Nanobody mutations at the surface of an Abi family protein

The target was an Abi family protein from Prevotellaceae, possibly a single domain of it: MDYDKQPINVDEQVALLQNRGLVIEDIATAKLQLRNISYFRIASYLRYMEEDRQFHHYKLGSTFEQAIDLYLFDKELRQLIFKAIQDIEISLRTKMIQIFSMEHGAFWFTNLSHSFLSCNS

The starting binder was this nanobody: QVQLVESGGGLVQAGGSLRLSCTASGRTIDNYDVAWFRQAPGKEREFLATVRPIGGRTYYMDSVKGRFTISRDKGKNTVYLQMDSLKPEDTAVYYCTAADGMDSDKLYWGQGTQVTVSS

Structure prediction before any mutation:
Amino acid sequence: MDYDKQPINVDEQVALLQNRGLVIEDIATAKLQLRNISYFRIASYLRYMEEDRQFHHYKLGSTFEQAIDLYLFDKELRQLIFKAIQDIEISLRTKMIQIFSMEHGAFWFTNLSHSFLSCNS
Amino acid sequence: QVQLVESGGGLVQAGGSLRLSCTASGRTIDNYDVAWFRQAPGKEREFLATVRPIGGRTYYMDSVKGRFTISRDKGKNTVYLQMDSLKPEDTAVYYCTAADGMDSDKLYWGQGTQVTVSS
């Protein structure tokens, strides 16, 4: 049986991170960010700053703000990639329709009409 | 489960020294990160220092670096905070905390010990 970690309140999360050696420069902001983004999502980025993967000890001088910066960078990068993929898909769809129209002229129009009417979906 | 008990607090004159002890029961804290926090009246809880289980490496906040020393008494299930050159600003309730680094996000707290530094 897998044992899931139990969430602790935000005040305890801050203390836990500090206990493990993480510097938190602005505690009030960090608490707000933990509430809005979630501890578990931020923890994924904190792993890059761990000194020992078996123990959750952070490299000396690591900051909570560095983890937030990594989260925001990764989030923005994913949004840019997703937008670029959408633009490529739209362009490809447009060109395929244009090529079909030029190659099939009236004939493809006639055949598509019969197929469309018989498919009814 | 882990129970933490702080001791060694009290009244001391400025420039004096105290040694706080944090003794664990229920389980050994040899594999735990142990830290000291303090909270003065009307102020937010302040992290002071931590000691790691492996290698005994320590980390201190600048406000106490050079004056406070955290150490582990391996095998006695106890962590100390040696506080030297005490100032009235060090007056607070001091808390010991322990975090299991292996597989739990659970943080254990002691009940605290009062330190009062008179001018």
């Amino acid at each position: 049986m897998d044992y899931d970690k139990q969430p602790i309140n935000v005040d305890e999360q801050v203390a836990l991170l500090q206990n493990r050696g993480l510097v938190i420069e602005d505690i009030a902001t960090a608490k707000l960010q933990l509430r809005n983004i979630s501890y578990f999502r931020i923890a994924s980025y904190l792993r890059y700053m761990e000194e020992d993967r078996q123990f959750h000890h952070y490299k000396l001088g690591s900051t909570f703000e560095q983890a937030i910066d990594l989260y925001l960078f990764d989030k923005e990068l994913r949004q840019l990639i997703f937008k670029a993929i959408q633009d490529i898909e739209i362009s490809l769809r447009t060109k395929m329709i244009q090529i079909f129209s030029m190659e099939h002229g009236a004939f493809w129009f006639t055949n598509l009409s019969h197929s469309f009417l018989s498919c009814n979906s | 489960q882990v129970q933490l008990v702080e001791s060694g607090g009290g009244l001391v004159q400025a420039g004096g020294s105290l040694r706080l002890s944090c003794t664990a029961s229920g389980r050994t804290i040899d594999n735990y990160d142990v830290a000291w926090f303090r909270q003065a009246p009307g102020k937010e809880r302040e992290f002071l220092a931590t000691v790691r289980p492996i290698g005994g490496r320590t980390y201190y906040m600048d406000s106490v670096k050079g004056r406070f020393t955290i150490s582990r008494d391996k095998g006695k299930n106890t962590v100390y905070l040696q506080m030297d050159s005490l100032k009235p600003e060090d007056t607070a309730v001091y808390y010991c905390t322990a975090a299991d680094g292996m597989d739990s996000d659970k943080l254990y707290w002691g009940q605290g010990t009062q330190v009062t530094v008179s001018s």

The site on the target had a helical part, including E12, A15, L16, Q18, N19 and R20, and a loop part, including E51, F55, H56, H57 and Y58. The nanobody met the helix with A35, T97, L107 and several framework residues, and the loop with N31, D33, R52, P53 and I54. Both chains are numbered sequentially, without an antibody numbering scheme.

Nothing was measured experimentally; all structures and effects on binding were computed predictions. Each variant was compared with the parent sequence, meaning the best design up to that point, and mutation names always refer to the nanobody.

The first variant combined D33Y in CDR1 with S104D in CDR3, and the modelled interface improved. D33 had touched only target H57. The tyrosine kept a hydrogen bond to that residue, added hydrogen bonds to the target backbone from F55 to H57, and packed against N19 and R20. A long ring with a polar tip seemed well suited to spanning helix and loop. Position 104, meanwhile, lost its backbone hydrogen bond to target R20. The contacts pointed to the tyrosine, but neither mutation was tested alone. Both entered the parent sequence.

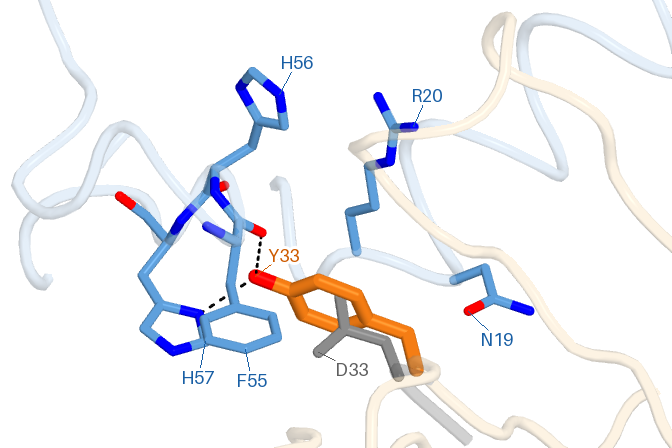
D33Y beside target N19, R20, F55, H56 and H57, with the old side chain gray, the new one orange and target residues blue. Only one of the repeated predictions is pictured each time, with dashes for its possible hydrogen bonds; the text goes by what most predictions agree on, which may be fewer bonds.

P53Y in CDR2 with L107W in CDR3 was computed to be strongly unfavorable. P53 had rested on target F55 and H57, and L107 on target A15, L16 and N19. The variant could not be placed on the target with confidence. Either large ring might have crowded its site, and the parent sequence was kept.

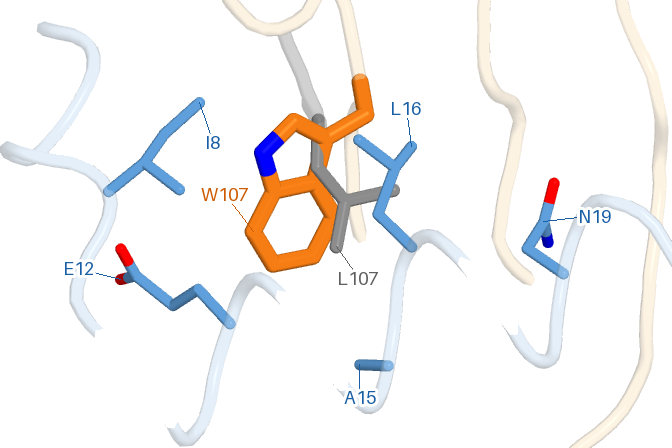
L107W with target I8, E12, A15, L16 and N19.

The modelled interface deteriorated sharply with A35L in CDR1 and A98Y in CDR3. A35 had packed against target N19, which A98 only grazed, and no reliable binding arrangement emerged after the change. Replacing methyl groups with bulky side chains may have overfilled this region or disturbed the nanobody itself. Neither mutation was retained.

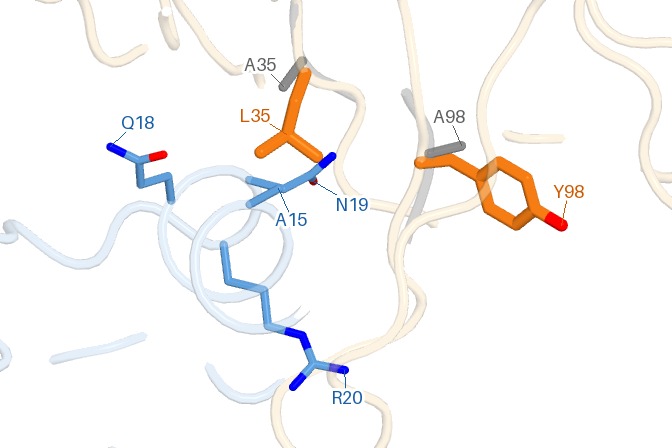
A35L and A98Y, overlaid on the parent's pose, near target A15, Q18, N19 and R20.

Y33I together with R52L in CDR2 was expected to reduce affinity greatly. Y33 had linked the target's helix and loop, while R52 had formed a salt bridge with target E51, packed on H57 and hydrogen-bonded to the backbone of Y58. Aliphatic side chains can supply neither hydrogen bonds nor charge, a plausible reason why the variant had no dependable pose. The parent sequence stood.

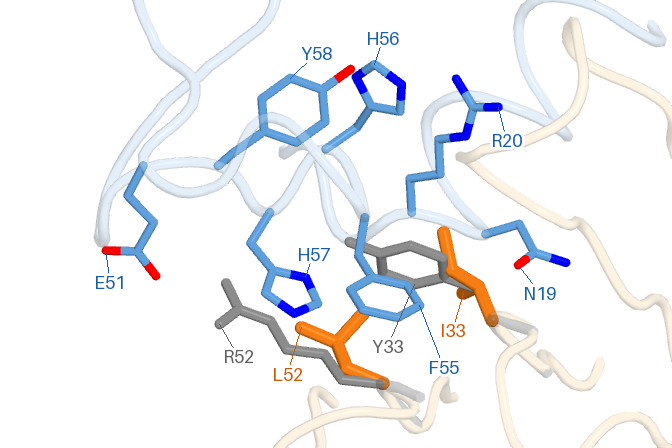
Y33I and R52L, superposed on the parent's pose, with target N19, R20, E51 and F55 to Y58.

Pairing Y33V with L107P gave a design far inferior by the score, and it was dropped. Its position on the target was uncertain. Valine lacks the reach and hydroxyl group that tyrosine had offered the target loop, while proline constrains the backbone and cannot extend toward the target helix as leucine had. Either change could have been enough.

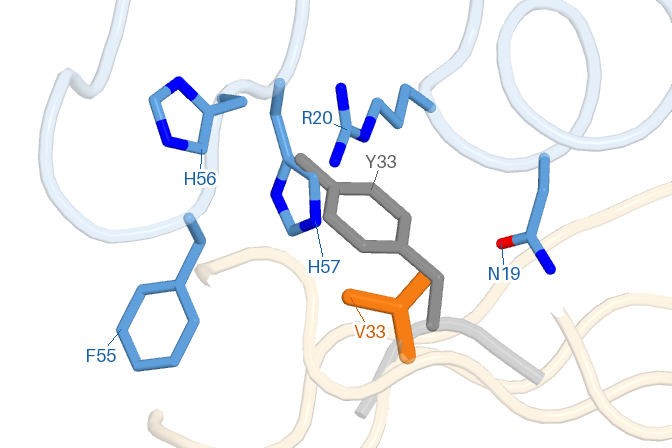
Y33V alongside target N19, R20, F55, H56 and H57.

A35L with L107N was expected to hurt considerably, so it too was set aside. Both original residues had packed on target N19, and the variant yielded no trustworthy complex. Asparagine is close to leucine in size, but its amide would probably be a poor partner for the nonpolar side chains of target A15 and L16. Its effect could not be separated from the added bulk at position 35.

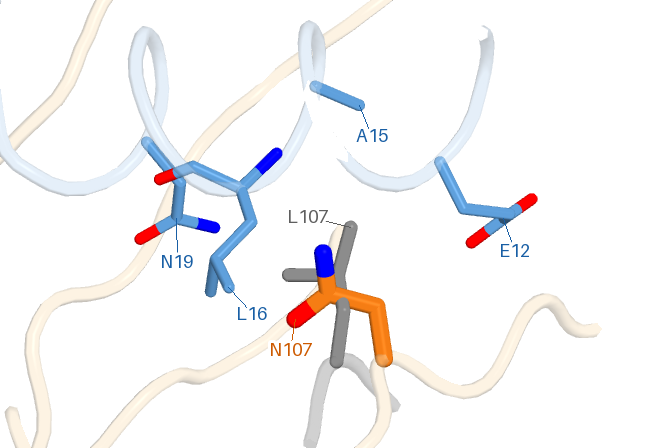
L107N, placed on the parent's pose, facing target E12, A15, L16 and N19.

When A35L was combined with D100S in CDR3, the result was computed to be highly unfavorable. Again the binding geometry was unresolved, and the parent sequence remained. D100 had made only glancing contact with target R20, although its charge could have mattered. A35L had now appeared in several poor variants, which suggested limited room beside target N19 without proving it.

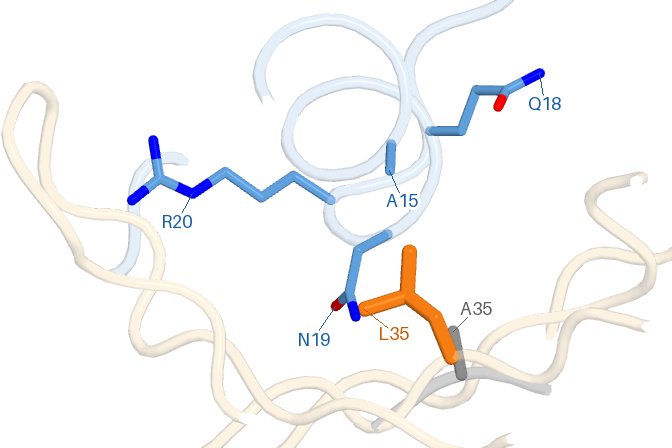
A35L, overlaid on the parent's pose, with target A15, Q18, N19 and R20.

L107A on its own made the modelled interface deteriorate severely and was rejected. Trimming the leucine that had covered target A15, L16 and N19 was sufficient to leave the nanobody without a well-defined placement. Because nothing else changed, this was direct evidence that the prediction depended on L107, probably through its hydrophobic packing. It also meant that position 107 might account for the earlier losses in which it had been mutated.

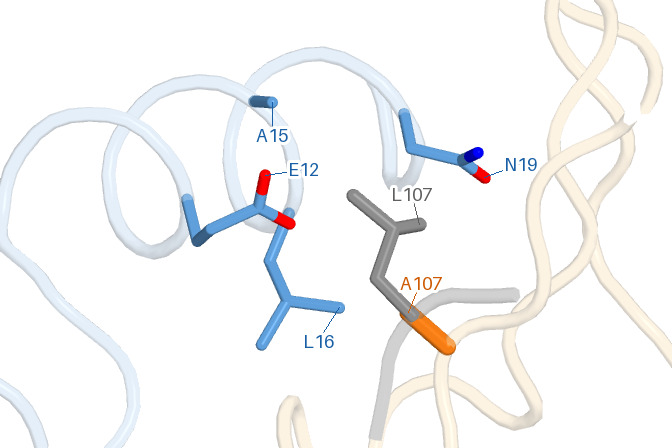
L107A, superposed on the parent's pose, opposite target E12, A15, L16 and N19.

Y59E in CDR2 plus L107R was expected to reduce affinity markedly. Y59 had packed against target V23, so both mutations put a charge where a side chain had met nonpolar surface. Burying charges costs favorable interactions with water, which could explain the lack of a credible pose. The parent sequence was unchanged.

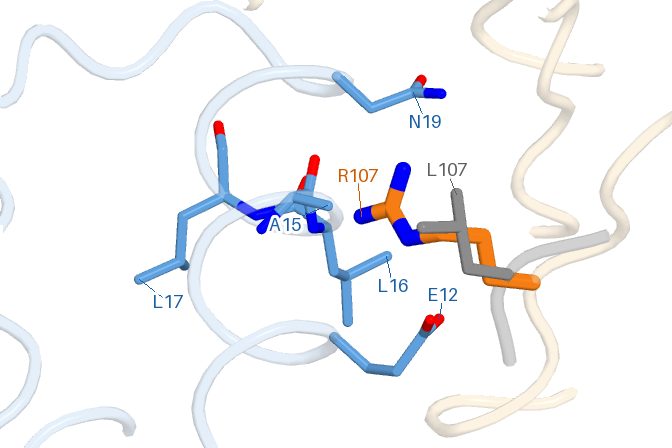
L107R, placed on the parent's pose, near target E12, A15, L16, L17 and N19.

I54G in CDR2 with A99S in CDR3 was expected to enhance affinity. A99 had only brushed target L16 and N19, whereas serine hydrogen-bonded to N19 and R20, and the backbone of nanobody T97 gained a hydrogen bond to N19. A small hydroxyl group appeared to suit this polar spot. Glycine gave up the packing of I54 on target F55, though it may have let CDR2 relax. The two effects were not separated, and both mutations were carried forward.

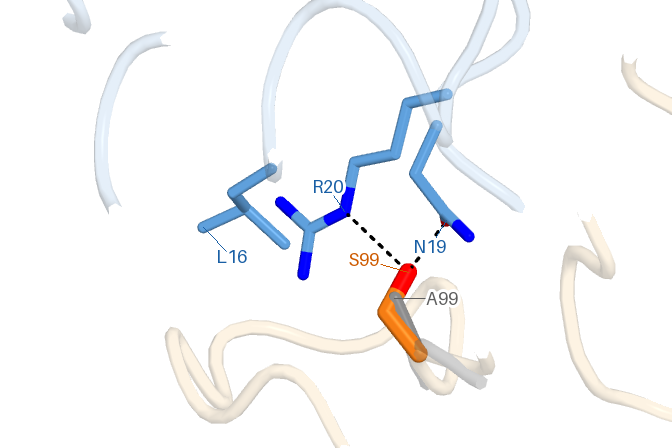
A99S next to target L16, N19 and R20.

The CDR3 mutations S99P and D105Q were, as a pair, far inferior by the score. Proline lost the serine's hydrogen bonds and scarcely reached target N19. Glutamine, like the aspartate before it, made only marginal contacts. Nanobody Y33 also lost hydrogen bonds to target F55 and H57, suggesting a disturbance that spread beyond CDR3, and new packing elsewhere did not compensate. The variant was discarded.

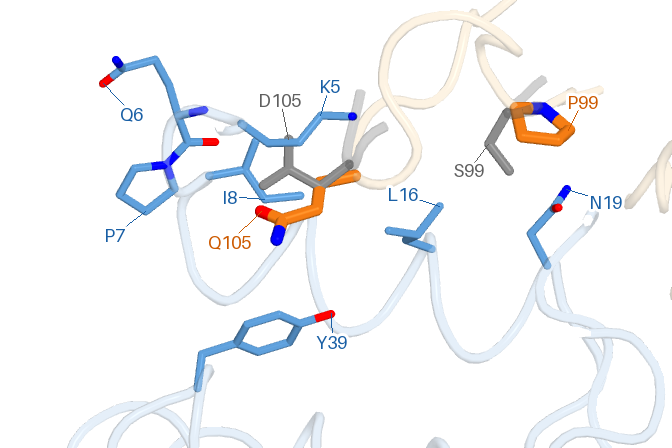
D105Q and S99P with target K5, Q6, P7, I8, L16, N19 and Y39.

With R52N and L107F, the modelled interface deteriorated greatly, and no convincing pose was found. Asparagine is shorter than arginine and could not form its salt bridge to target E51. Phenylalanine is hydrophobic, but its flat ring may have fitted the target helix less well than branched leucine. The cause remained ambiguous, and the parent sequence stayed.

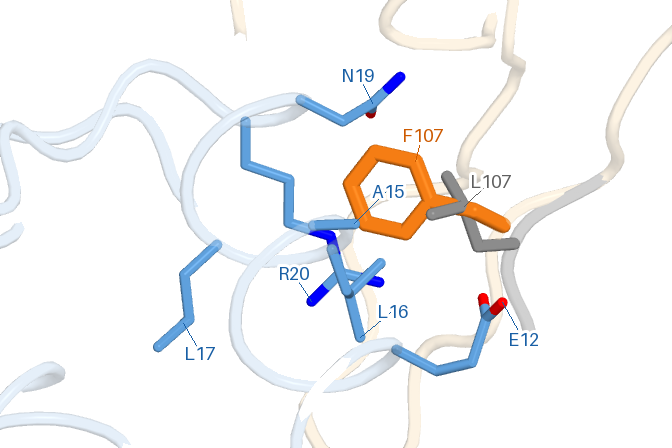
L107F, overlaid on the parent's pose, beside target E12, A15, L16, L17, N19 and R20.

R52Y combined with S99P was expected to hurt substantially and was not adopted. The tyrosine merely skimmed target G21 and Y58, replacing none of the arginine's interactions with the loop. Proline again lost the hydrogen bonds to target N19 and R20. Nanobody Y33 and W109 each lost a contact as well, consistent with loosening on both sides of the site.

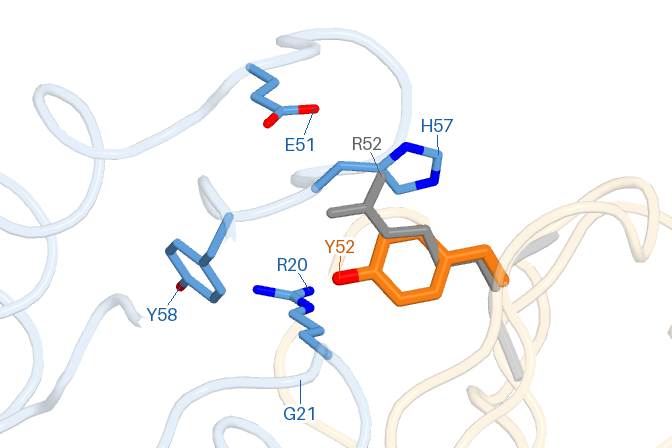
R52Y among target R20, G21, E51, H57 and Y58.

D105L alone was computed to be roughly neutral. The aspartate had been at the fringe of the interface, and leucine now packed on target I8, Y39 and F40. That looked like a good hydrophobic match, so the contacts did not explain the absence of a gain. The parent sequence kept D105.

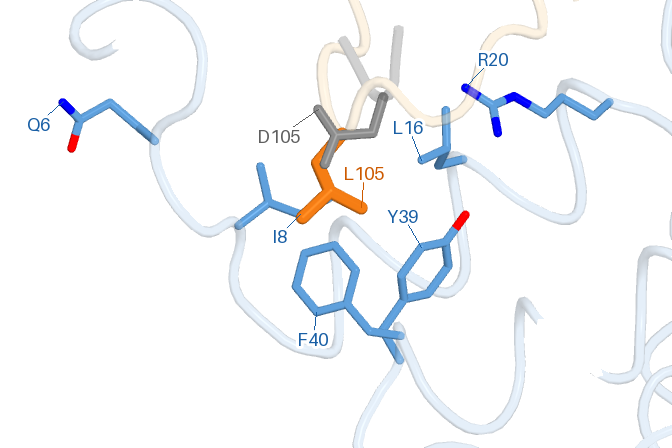
D105L with target Q6, I8, L16, R20, Y39 and F40.

G55D, a single mutation in CDR2, was computed to be favorable. The glycine had made no steady contact, and the aspartate only lightly touched target H57. Around it, nanobody P53 exchanged packing on H57 for a backbone hydrogen bond, and nanobody R57 gained packing on target L60, while Y33 and R52 each lost a hydrogen bond. The benefit may have come indirectly from a reshaped CDR2, although these exchanges did not clearly account for it. G55D joined the parent sequence.

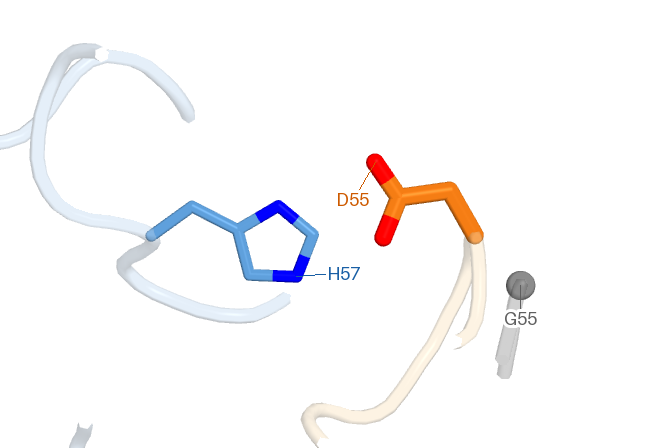
G55D near target H57.

R57G in CDR2 with D104T left the modelled interface about as good as before. Glycine lost the packing on target L60, but nanobody R52 took up that contact and regained its hydrogen bond to the backbone of target Y58, perhaps compensating. At position 104, a faint contact with target K5 disappeared. Neither original side chain seemed essential, but without a gain the mutations were not kept.

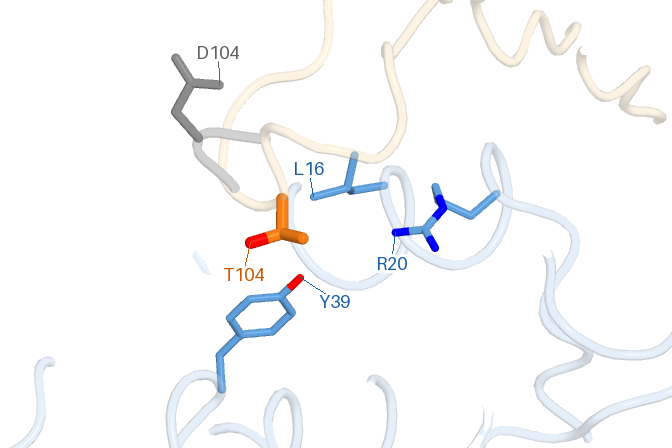
D104T with target L16, R20 and Y39, the parent nanobody being laid onto the new pose.

R52Q with S99V was expected to make little difference to affinity. By this stage R52 only packed on target H57, and glutamine preserved that packing while adding a hydrogen bond. Valine replaced the serine's hydrogen bond to target N19 with packing, and nanobody Y33 and T97 lost backbone hydrogen bonds to N19. Gains and losses may have cancelled. Neither arginine nor serine was indispensable in this setting, though the parent sequence retained both.

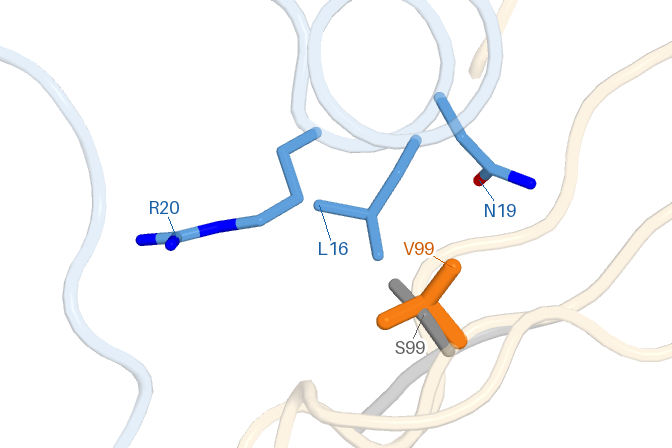
S99V beside target L16, N19 and R20.

The best design overall carried D33Y, I54G, G55D, A99S and S104D. It was far superior to the starting nanobody by the score, and its interface was predicted with confidence.

Its sequence was: QVQLVESGGGLVQAGGSLRLSCTASGRTIDNYYVAWFRQAPGKEREFLATVRPGDGRTYYMDSVKGRFTISRDKGKNTVYLQMDSLKPEDTAVYYCTASDGMDDDKLYWGQGTQVTVSS

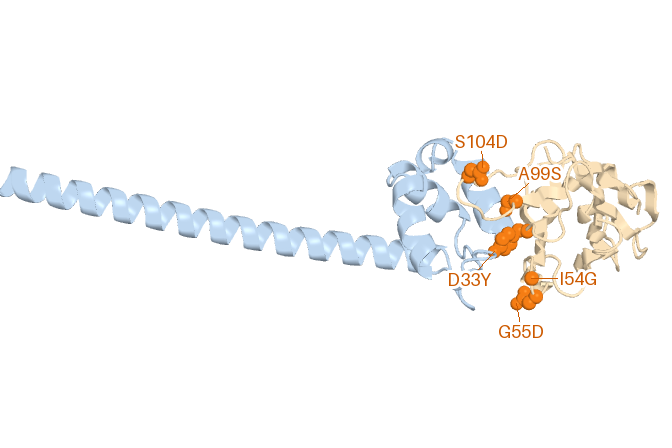
The final complex, with the target pale blue, the nanobody pale orange and side chains that differ from the start as orange spheres.

The predictions favored a binder that covered the target helix around N19 while also holding the loop from F55 to H57. On the helix, the best evidence was for leucine at nanobody position 107, against target A15, L16 and N19. Every variant that replaced it fared much worse, although only alanine was tested alone. Nanobody F37, F47 and W109 added aromatic packing, and E44 and R45 formed salt bridges with target K31 and E12, but none of these was varied.

Between helix and loop, the favored residue was tyrosine at nanobody position 33, offering both packing and hydrogen bonds. Near target N19, the preferred designs kept alanine at 35 and a compact side chain at 99, either serine or, alongside R52Q, valine. Against target H57, they used a long polar residue at 52 and proline at 53, with aspartate favored nearby at 55. Nanobody positions 57, 104 and 105 appeared more permissive.

The main change to avoid, by these predictions, was loss of L107. Aliphatic replacements for Y33, extra bulk at 35 and proline at 99 also looked risky, with the caution that each was seen only together with another mutation.